Substitutions in an antibody Fv designed against elongation factor P

The target was elongation factor P from Alphaproteobacteria, a protein that assists translation. Its sequence, which may represent a single domain, was: MPQAGRLDTLPIGTYQCTLPGDASGPAWHRVPDADFTILNASSYEAKGSSGVYLLRGDLVTFTRGPLKGTTLERTGRIMLRERADDGTLGEMRCVRAGQAD

The antibody's heavy and light variable domains began as: VH: DVQLQESGPSLVKPSQTLSLTCSVTGDSIRSVAWSWIRKFPGNRLEYMGYVNIDGDAGYNPSLKSRISITRDTSKNQYYLDLNSVTTEDTATYYCANLSRWYWGQGTLVTVSA VL: DIVLTQSPATLSVTPGNSVSLSCRASQSAGIFLHWYQQKSHESPRLLIKYIYYKASGIPSRFRGRGRGTRFRLSINSVETEDFGMYFCQQRFNGSVTFGGGTKLEIK

Backbone model:
């Protein structure tokens, strides 16, 4: 379960998002429209524009900019997953670049 | 494979409570949130609400005063109770999970005097 | 809530011809726009997820696209099994809504 209330920051870098592939195709599908780069403790860049993010506990919320309204859950130091309003993790995963797989 | 099956009465009188059960097989209802969705005769779909892994529910604001979604993890079932129904609540009711893309087969409930 | 407006309400087509169905969102839903098919007496079936990506087992004649708040579902060379209702759906920013649907019927 994500920890609420405590503010934190994401590691600086570019996060690349994917969806699961099917059995007869690639293992995953890239979702470039969802990619973003964490610039510092409170800002990010996506699609050539900047914005503001908040990490509270494990909940990432994009509060301004091109990804405004998107919510992700931190499930590892460099891994984030799509989070629905009912707390269910969706299919999309975003991982900081330079990681295997 | 995960399967969802709705059950309950097909006819309910106005002012009564509409009560439906969703039976889930192939997955534990403790592992994700589960939802109710209805389709009105004119093909309009409405998201009704959910019960989550902690047993907490969230509801569509338009229904909040009349709706309850609960679960029984020992039976792997979750439930819809919609109070004070009118003929406008006539619809096909689905249990679903929109993050895993599961839908039940749907059950038509008619509200008629 | 994000209102999804689908057009046209009904689309008549001869099998073998191609069609394009429209869905417009009243405000941004990010990438969280999905398409379903629903045939008579069946449950909705996921066709396209996250604007572009076919669900498992969906034929290549189905294609999703979108930009901003405007989205389209294309069906190249419609087959007889394709007739039925088509809905767009969003789940974004605490809201779940469906479009009013497009009925695809034989001409």
């Amino acid at each position: 379960m994500p920890q609420a209330g405590r503010l934190d920051t994401l590691p600086i870098g570019t996060y690349q998002c994917t969806l699961p592939g099917d059995a007869s195709g690639p293992a995953w599908h890239r979702v470039p429209d969802a990619d973003f780069t964490i610039l510092n403790a409170s800002s990010y860049e996506a699609k050539g524009s900047s914005g503001v993010y908040l990490l509270r506990g494990d909940l990432v919320t994009f509060t301004r900019g091109p990804l405004k309204g998107t919510t992700l859950e931190r499930t590892g130091r460099i891994m984030l997953r799509e989070r629905a309003d009912d707390g269910t993790l969706g299919e999309m995963r975003c991982v900081r670049a330079g990681q295997a797989d | 494979d995960v399967q969802l099956q709705e059950s309950g009465p097909s006819l309910v009188k106005p002012s009564q409570t509409l009560s439906l059960t969703c039976s889930v097989t192939g997955d534990s209802i403790r592992s994700v949130a589960w939802s109710w969705i209805r389709k009105f005769p004119g093909n309009r779909l409405e998201y009704m609400g959910y019960v989550n892994i902690d047993g907490d529910a969230g509801y569509n604001p338009s229904l909040k005063s009349r709706i309850s979604i609960t679960r029984d993890t020992s039976k792997n079932q979750y439930y819809l109770d919609l109070n004070s129904v009118t003929t406008e609540d006539t619809a096909t009711y689905y249990c679903a999970n929109l993050s895993r893309w599961y839908w039940g087969q749907g059950t038509l409930v008619t509200v008629s005097a | 809530d994000i209102v999804l407006t689908q057009s046209p309400a009904t689309l008549s087509v001869t099998p073998g011809n191609s069609v394009s169905l429209s869905c417009r969102a009243s405000q941004s839903a990010g990438i969280f726009l999905h398409w379903y098919q629903q045939k008579s007496h069946e449950s909705p079936r996921l066709l396209i997820k996250y604007i572009y990506y076919k669900a498992s087992g969906i034929p290549s004649r189905f294609r999703g696209r979108g930009r901003g708040t405007r989205f389209r579902l294309s069906i190249n060379s419609v087959e007889t099994e394709d007739f039925g209702m088509y809905f767009c759906q969003q789940r974004f920013n605490g809201s779940v809504t469906f479009g009013g649907g497009t009925k695809l019927e034989i001409k």

The site lay largely on target strands and loops. It included an acid-rich stretch from Arg81 to Met92, with Asp85, Asp86 and Thr88 near its middle, together with Leu19, Asp22, His29 to Ala34, and Lys68 to Thr70. Numbering is sequential along each chain and follows no antibody convention.

All structures and binding outcomes described here were computed, not measured. In each round a script made substitutions in the current lead, the best design up to that point, and the variant was compared with it.

Round 1 changed light-chain tyrosine 53 to serine, and predicted affinity fell. The tyrosine had rested against target Leu19, His29 and Val31 and hydrogen-bonded to the Arg30 backbone, whereas serine only grazed Leu19. New contacts elsewhere, including a salt bridge from light-chain Arg67 to target Asp33, apparently did not compensate.

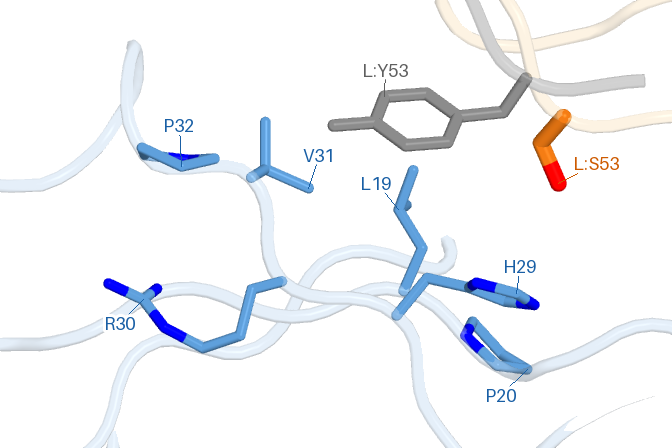
Light-chain tyrosine 53 (gray) to serine (orange), with target residues including Leu19, His29, Arg30 and Val31 in blue. The close-ups each come from a single predicted structure, whose polar contacts are dashed; the description keeps to bonds found in a majority of the models.

In round 2, light-chain arginine 91 to serine gave a far poorer predicted binder. The arginine had touched target Ala84 and formed salt bridges with Asp85 and Asp86. Without it the antibody could not be placed reliably, suggesting that charge pairing with this acidic loop anchored the complex.

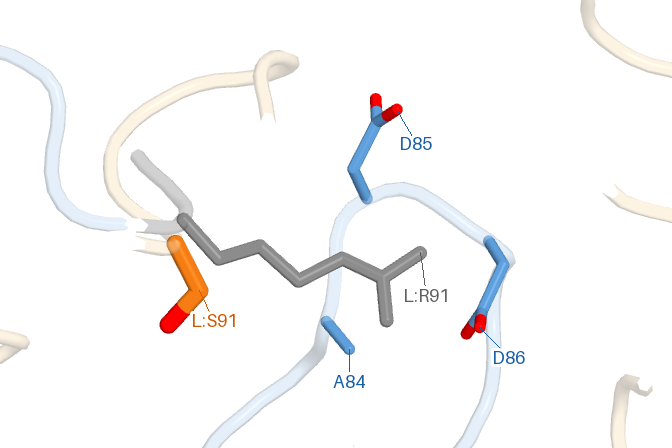
Light-chain arginine 91 to serine, beside target Ala84, Asp85 and Asp86.

Round 3 changed heavy-chain alanine 33 to glycine, which ranked higher and was carried forward. Contact from this position to target Asp86 disappeared, but the backbone hydrogen bond to Thr88 survived. Heavy-chain Tyr50 and Asn52 now met target Asp85 and Asp86 respectively, and heavy-chain Asn97 hydrogen-bonded to target Thr88. Removing a methyl group may have let these neighbors settle closer.

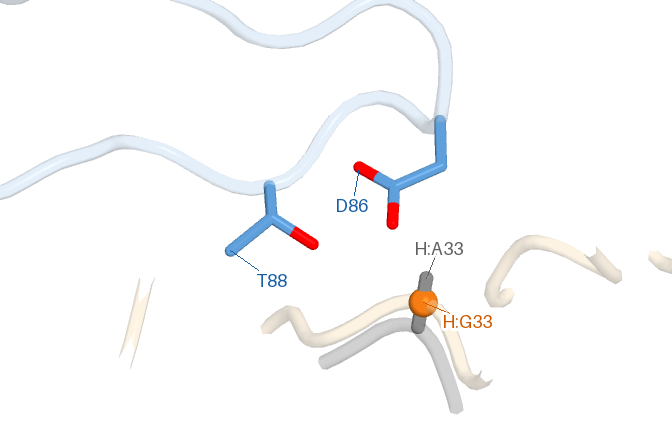
Heavy-chain alanine 33 to glycine, with target Asp86 and Thr88.

Round 4 combined heavy-chain serine 31 to histidine with light-chain tyrosine 53 to isoleucine, and predicted affinity was lower. Histidine lost the serine's faint contact with target Thr88. Isoleucine still covered target Leu19 and His29 but gave up Val31 and the hydrogen bond to Arg30. Neither substitution could be blamed separately.

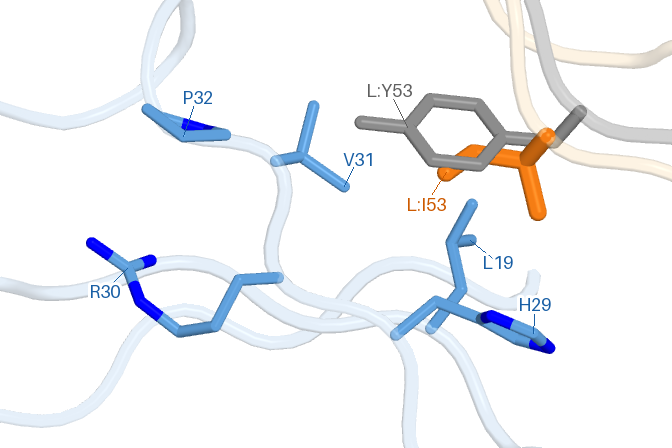
Light-chain tyrosine 53 to isoleucine, near target Leu19 and His29 to Pro32.

In round 5, heavy-chain asparagine 97 to glycine and light-chain isoleucine 31 to glycine together ranked far lower. The former removed a hydrogen bond to target Thr88, and the latter traded nonpolar contact with target Met92 for a marginal approach to Val31 and Asp33. Either loss, or the flexibility that glycine brings to loops, could have mattered.

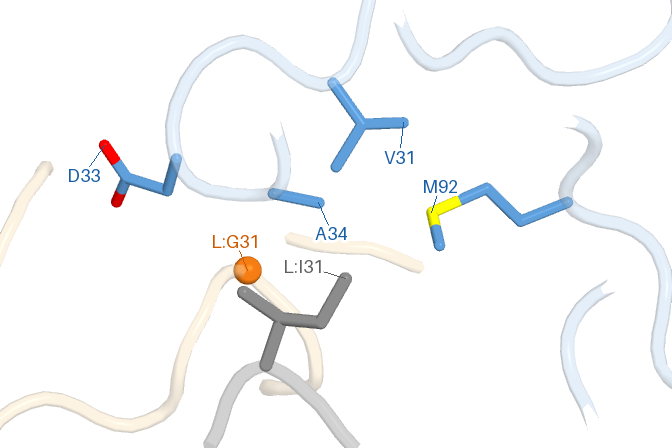
Light-chain isoleucine 31 to glycine, with target Val31, Asp33, Ala34 and Met92.

Round 6 paired heavy-chain valine 32 to lysine with light-chain isoleucine 31 to valine. Predicted affinity rose, and both joined heavy-chain Gly33 in the current lead. Lysine lay against target Thr88, which its predecessor had only brushed in the previous lead. The new light-chain valine kept target Met92 and added Val31, Asp33 and Ala34, while light-chain Phe32 gained target Met92 and light-chain Tyr50 engaged target Glu91. The fit seemed closer on both chains, though the credit could not be divided.

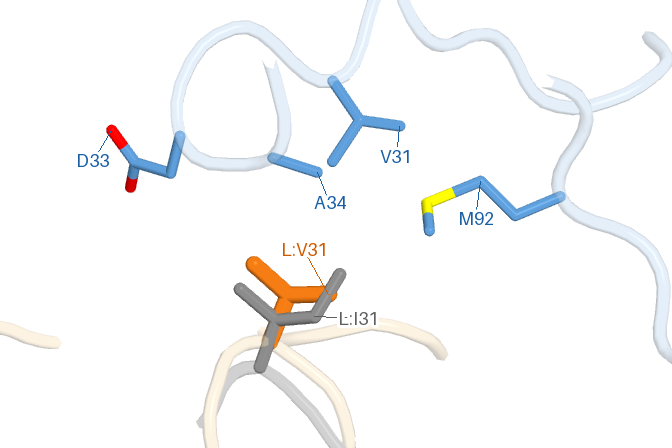
Light-chain isoleucine 31 to valine, with target Val31, Asp33, Ala34 and Met92.

Heavy-chain aspartate 54 to valine, in round 7, was predicted to be harmless but was not kept. Neither residue made lasting contact with the target, which probably explained why the charge was dispensable.

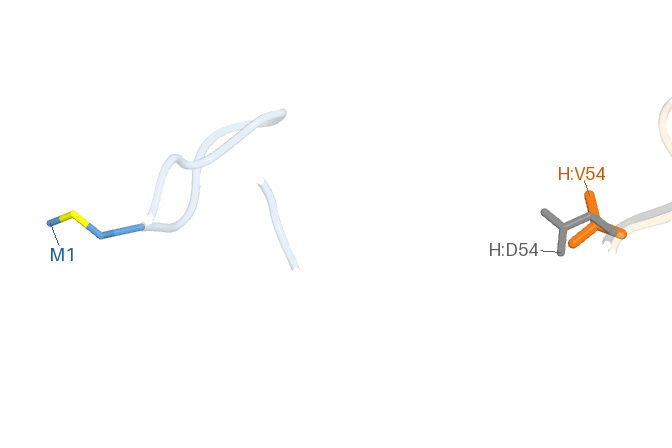
Heavy-chain aspartate 54 to valine, shown with target Met1.

Round 8 changed light-chain serine 56 to asparagine and left predicted affinity about the same. Asparagine made fuller contact with target Asp22, but this brought no evident advantage, and the current lead stood.

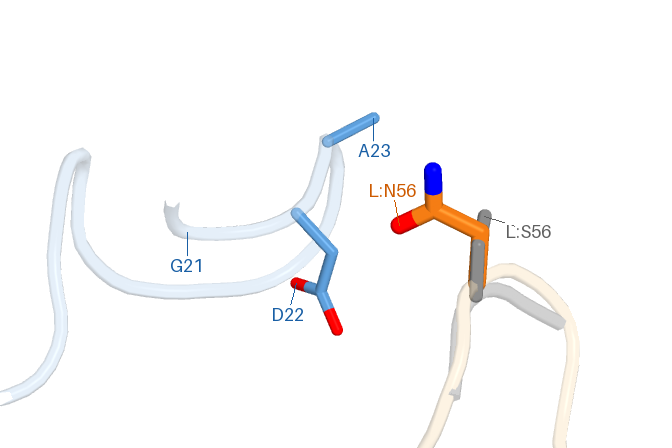
Light-chain serine 56 to asparagine, near target Gly21, Asp22 and Ala23.

Round 9 introduced heavy-chain glycine 33 to proline and heavy-chain tyrosine 50 to arginine, and predicted affinity fell sharply. Proline, which has no amide hydrogen, touched target Thr88 but lost the backbone hydrogen bond. Arginine, despite its complementary charge, kept target Asp86 and lost Asp85. Heavy-chain Ile53 also lost its backbone bond to target Asp86, so the pair probably disturbed the seating of this loop.

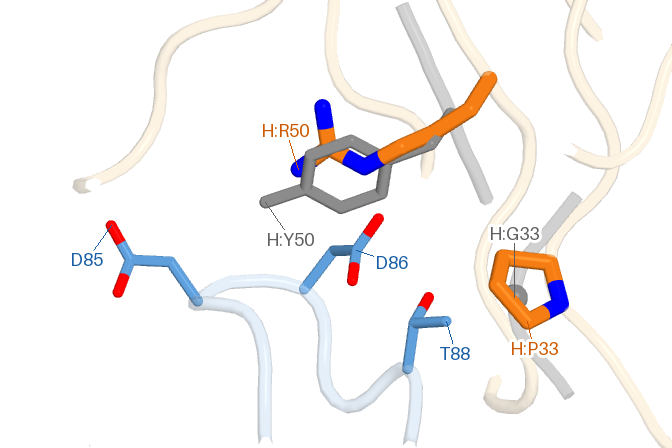
Heavy-chain tyrosine 50 to arginine and glycine 33 to proline, with target Asp85, Asp86 and Thr88.

In round 10, heavy-chain glycine 33 to lysine with light-chain phenylalanine 32 to leucine was predicted to be very harmful. Glycine had bonded to target Thr88, and the phenyl ring had covered target Thr70, Glu82 and Met92. No dependable complex emerged, so crowding by lysine and loss of the ring both remained possible causes.

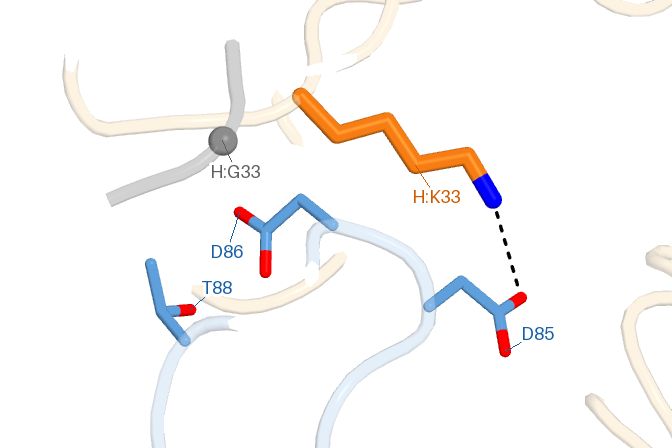
Heavy-chain glycine 33 to lysine, with target Asp85, Asp86 and Thr88.

Round 11, light-chain tyrosine 52 to histidine, ranked level with the current lead and was not adopted. Tyrosine had only skimmed target Asp33 and histidine found no steady partner, so there was apparently little to lose.

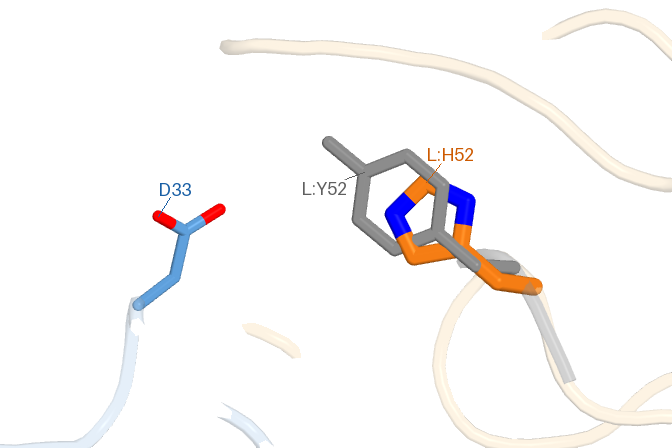
Light-chain tyrosine 52 to histidine, shown with target Asp33.

Round 12 joined heavy-chain aspartate 54 to valine with light-chain phenylalanine 32 to arginine, giving a poorer predicted binder. The valine again made no steady contact and had been neutral alone, which implicated the arginine. It hydrogen-bonded to target Thr70 but abandoned Glu82 and Met92, while light-chain Tyr50 lost hold of target Glu91. A new polar bond seemed a poor exchange for a broad aromatic face.

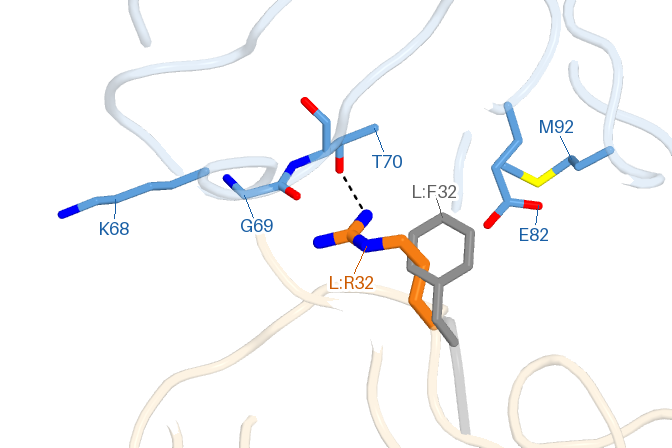
Light-chain phenylalanine 32 to arginine, with target Lys68 to Thr70, Glu82 and Met92.

In round 13, heavy-chain tyrosine 50 to valine and light-chain tyrosine 50 to aspartate made predicted affinity far lower. The heavy-chain ring had lain against target Asp85 and Asp86. The light-chain ring had spanned target Leu19, Glu82, Glu91 and Met92, hydrogen-bonding to Glu82 and the Glu91 backbone. Those glutamates might have repelled aspartate, but the variant's placement was uncertain and neither substitution was tested alone.

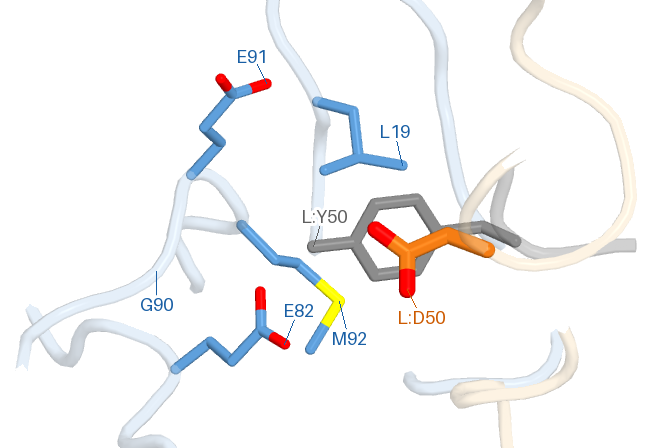
Light-chain tyrosine 50 to aspartate, with target Leu19, Glu82, Glu91 and Met92.

Round 14 tried heavy-chain serine 35 to asparagine with light-chain glycine 94 to glutamate, and predicted affinity held steady. Asparagine gained a hydrogen bond to target Asp86, while glutamate, like glycine, scarcely reached Asp85. The contacts did not explain why the added bond yielded nothing, and neither substitution was retained.

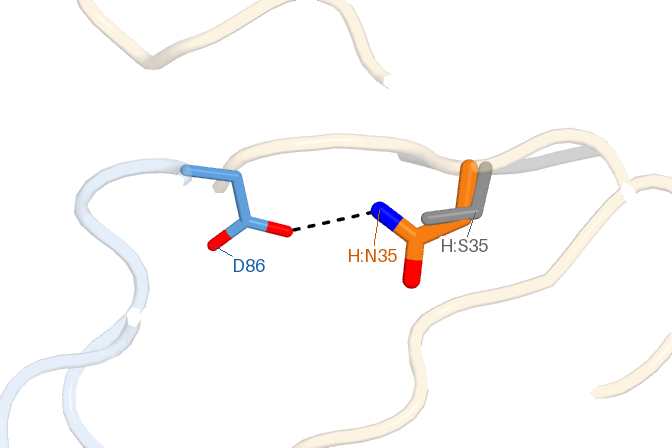
Heavy-chain serine 35 to asparagine, beside target Asp86.

Heavy-chain glycine 33 to leucine ranked far lower in round 15. Leucine pressed against target Asp86 and Thr88 but lost the backbone hydrogen bond, and heavy-chain Lys32, Tyr50 and Asn52 lost contact with target Thr88, Asp85 and Asp86 respectively. Bulk here probably held the loop away, a reading consistent with the alanine, proline and lysine variants.

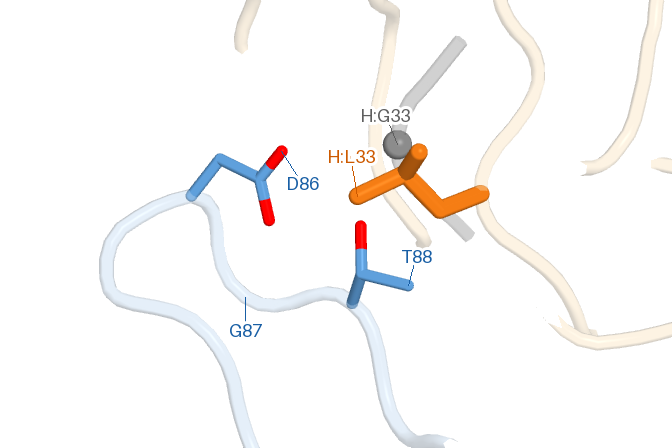
Heavy-chain glycine 33 to leucine, with target Asp86, Gly87 and Thr88.

Round 16 combined light-chain tyrosine 52 to serine with light-chain tyrosine 53 to valine and ranked about the same, leaving the current lead in place. Serine had no stable partner. Valine kept target Leu19 and His29 without bonding to Arg30, suggesting that nonpolar contact sufficed in this background. Isoleucine had kept the same contacts in round 4 yet ranked lower, though in an earlier lead and with a different accompanying substitution.

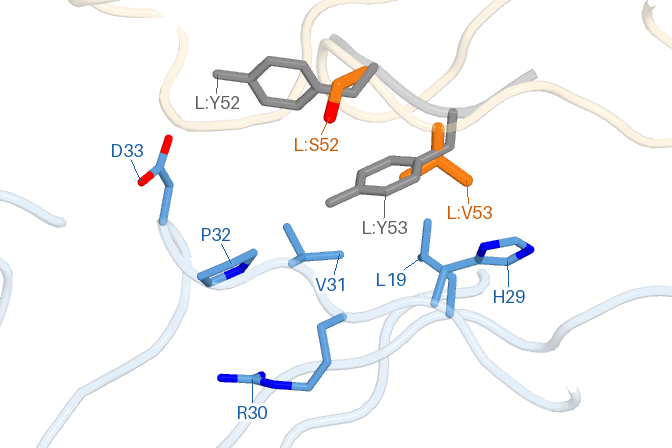
Light-chain tyrosine 53 to valine and tyrosine 52 to serine, near target Leu19 and His29 to Asp33.

The best design overall came from round 6 and carried heavy-chain Lys32 and Gly33 and light-chain Val31. It ranked higher than the start and had a confidently predicted interface. Its sequence was: VH: DVQLQESGPSLVKPSQTLSLTCSVTGDSIRSKGWSWIRKFPGNRLEYMGYVNIDGDAGYNPSLKSRISITRDTSKNQYYLDLNSVTTEDTATYYCANLSRWYWGQGTLVTVSA VL: DIVLTQSPATLSVTPGNSVSLSCRASQSAGVFLHWYQQKSHESPRLLIKYIYYKASGIPSRFRGRGRGTRFRLSINSVETEDFGMYFCQQRFNGSVTFGGGTKLEIK

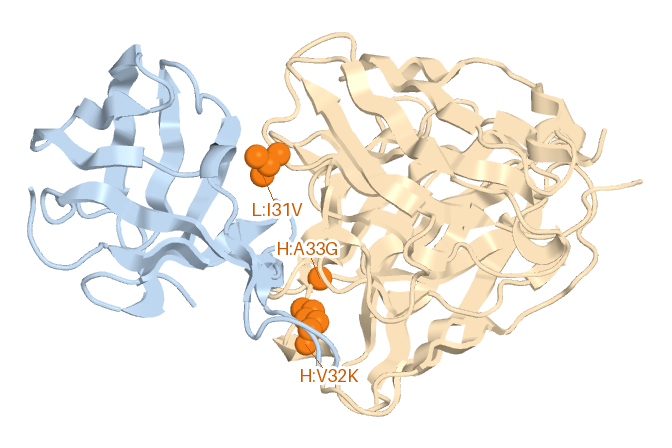
The final complex, with the target in pale blue, the antibody in pale orange and the side chains that differ from the start as orange spheres.

The predictions favored a binder that closely enclosed target Asp85 to Thr88. This called for a positive charge at light-chain 91 and glycine at heavy-chain 33, surrounded by heavy-chain Lys32, Tyr50, Asn52, Ile53 and Asn97. Around target Glu82, Glu91 and Met92, the favored design offered aromatic rings at light-chain 32 and 50 and a compact nonpolar residue at light-chain 31, although the evidence there came from paired substitutions. Light-chain 53 appeared to need enough nonpolar surface to cover target Leu19 and His29, while heavy-chain 54 and light-chain 52 and 56 tolerated the changes tried. The predictions disfavored bulk at heavy-chain 33, loss of light-chain Arg91, and replacement of the central aromatic rings with charged side chains, even positive ones facing this acidic site.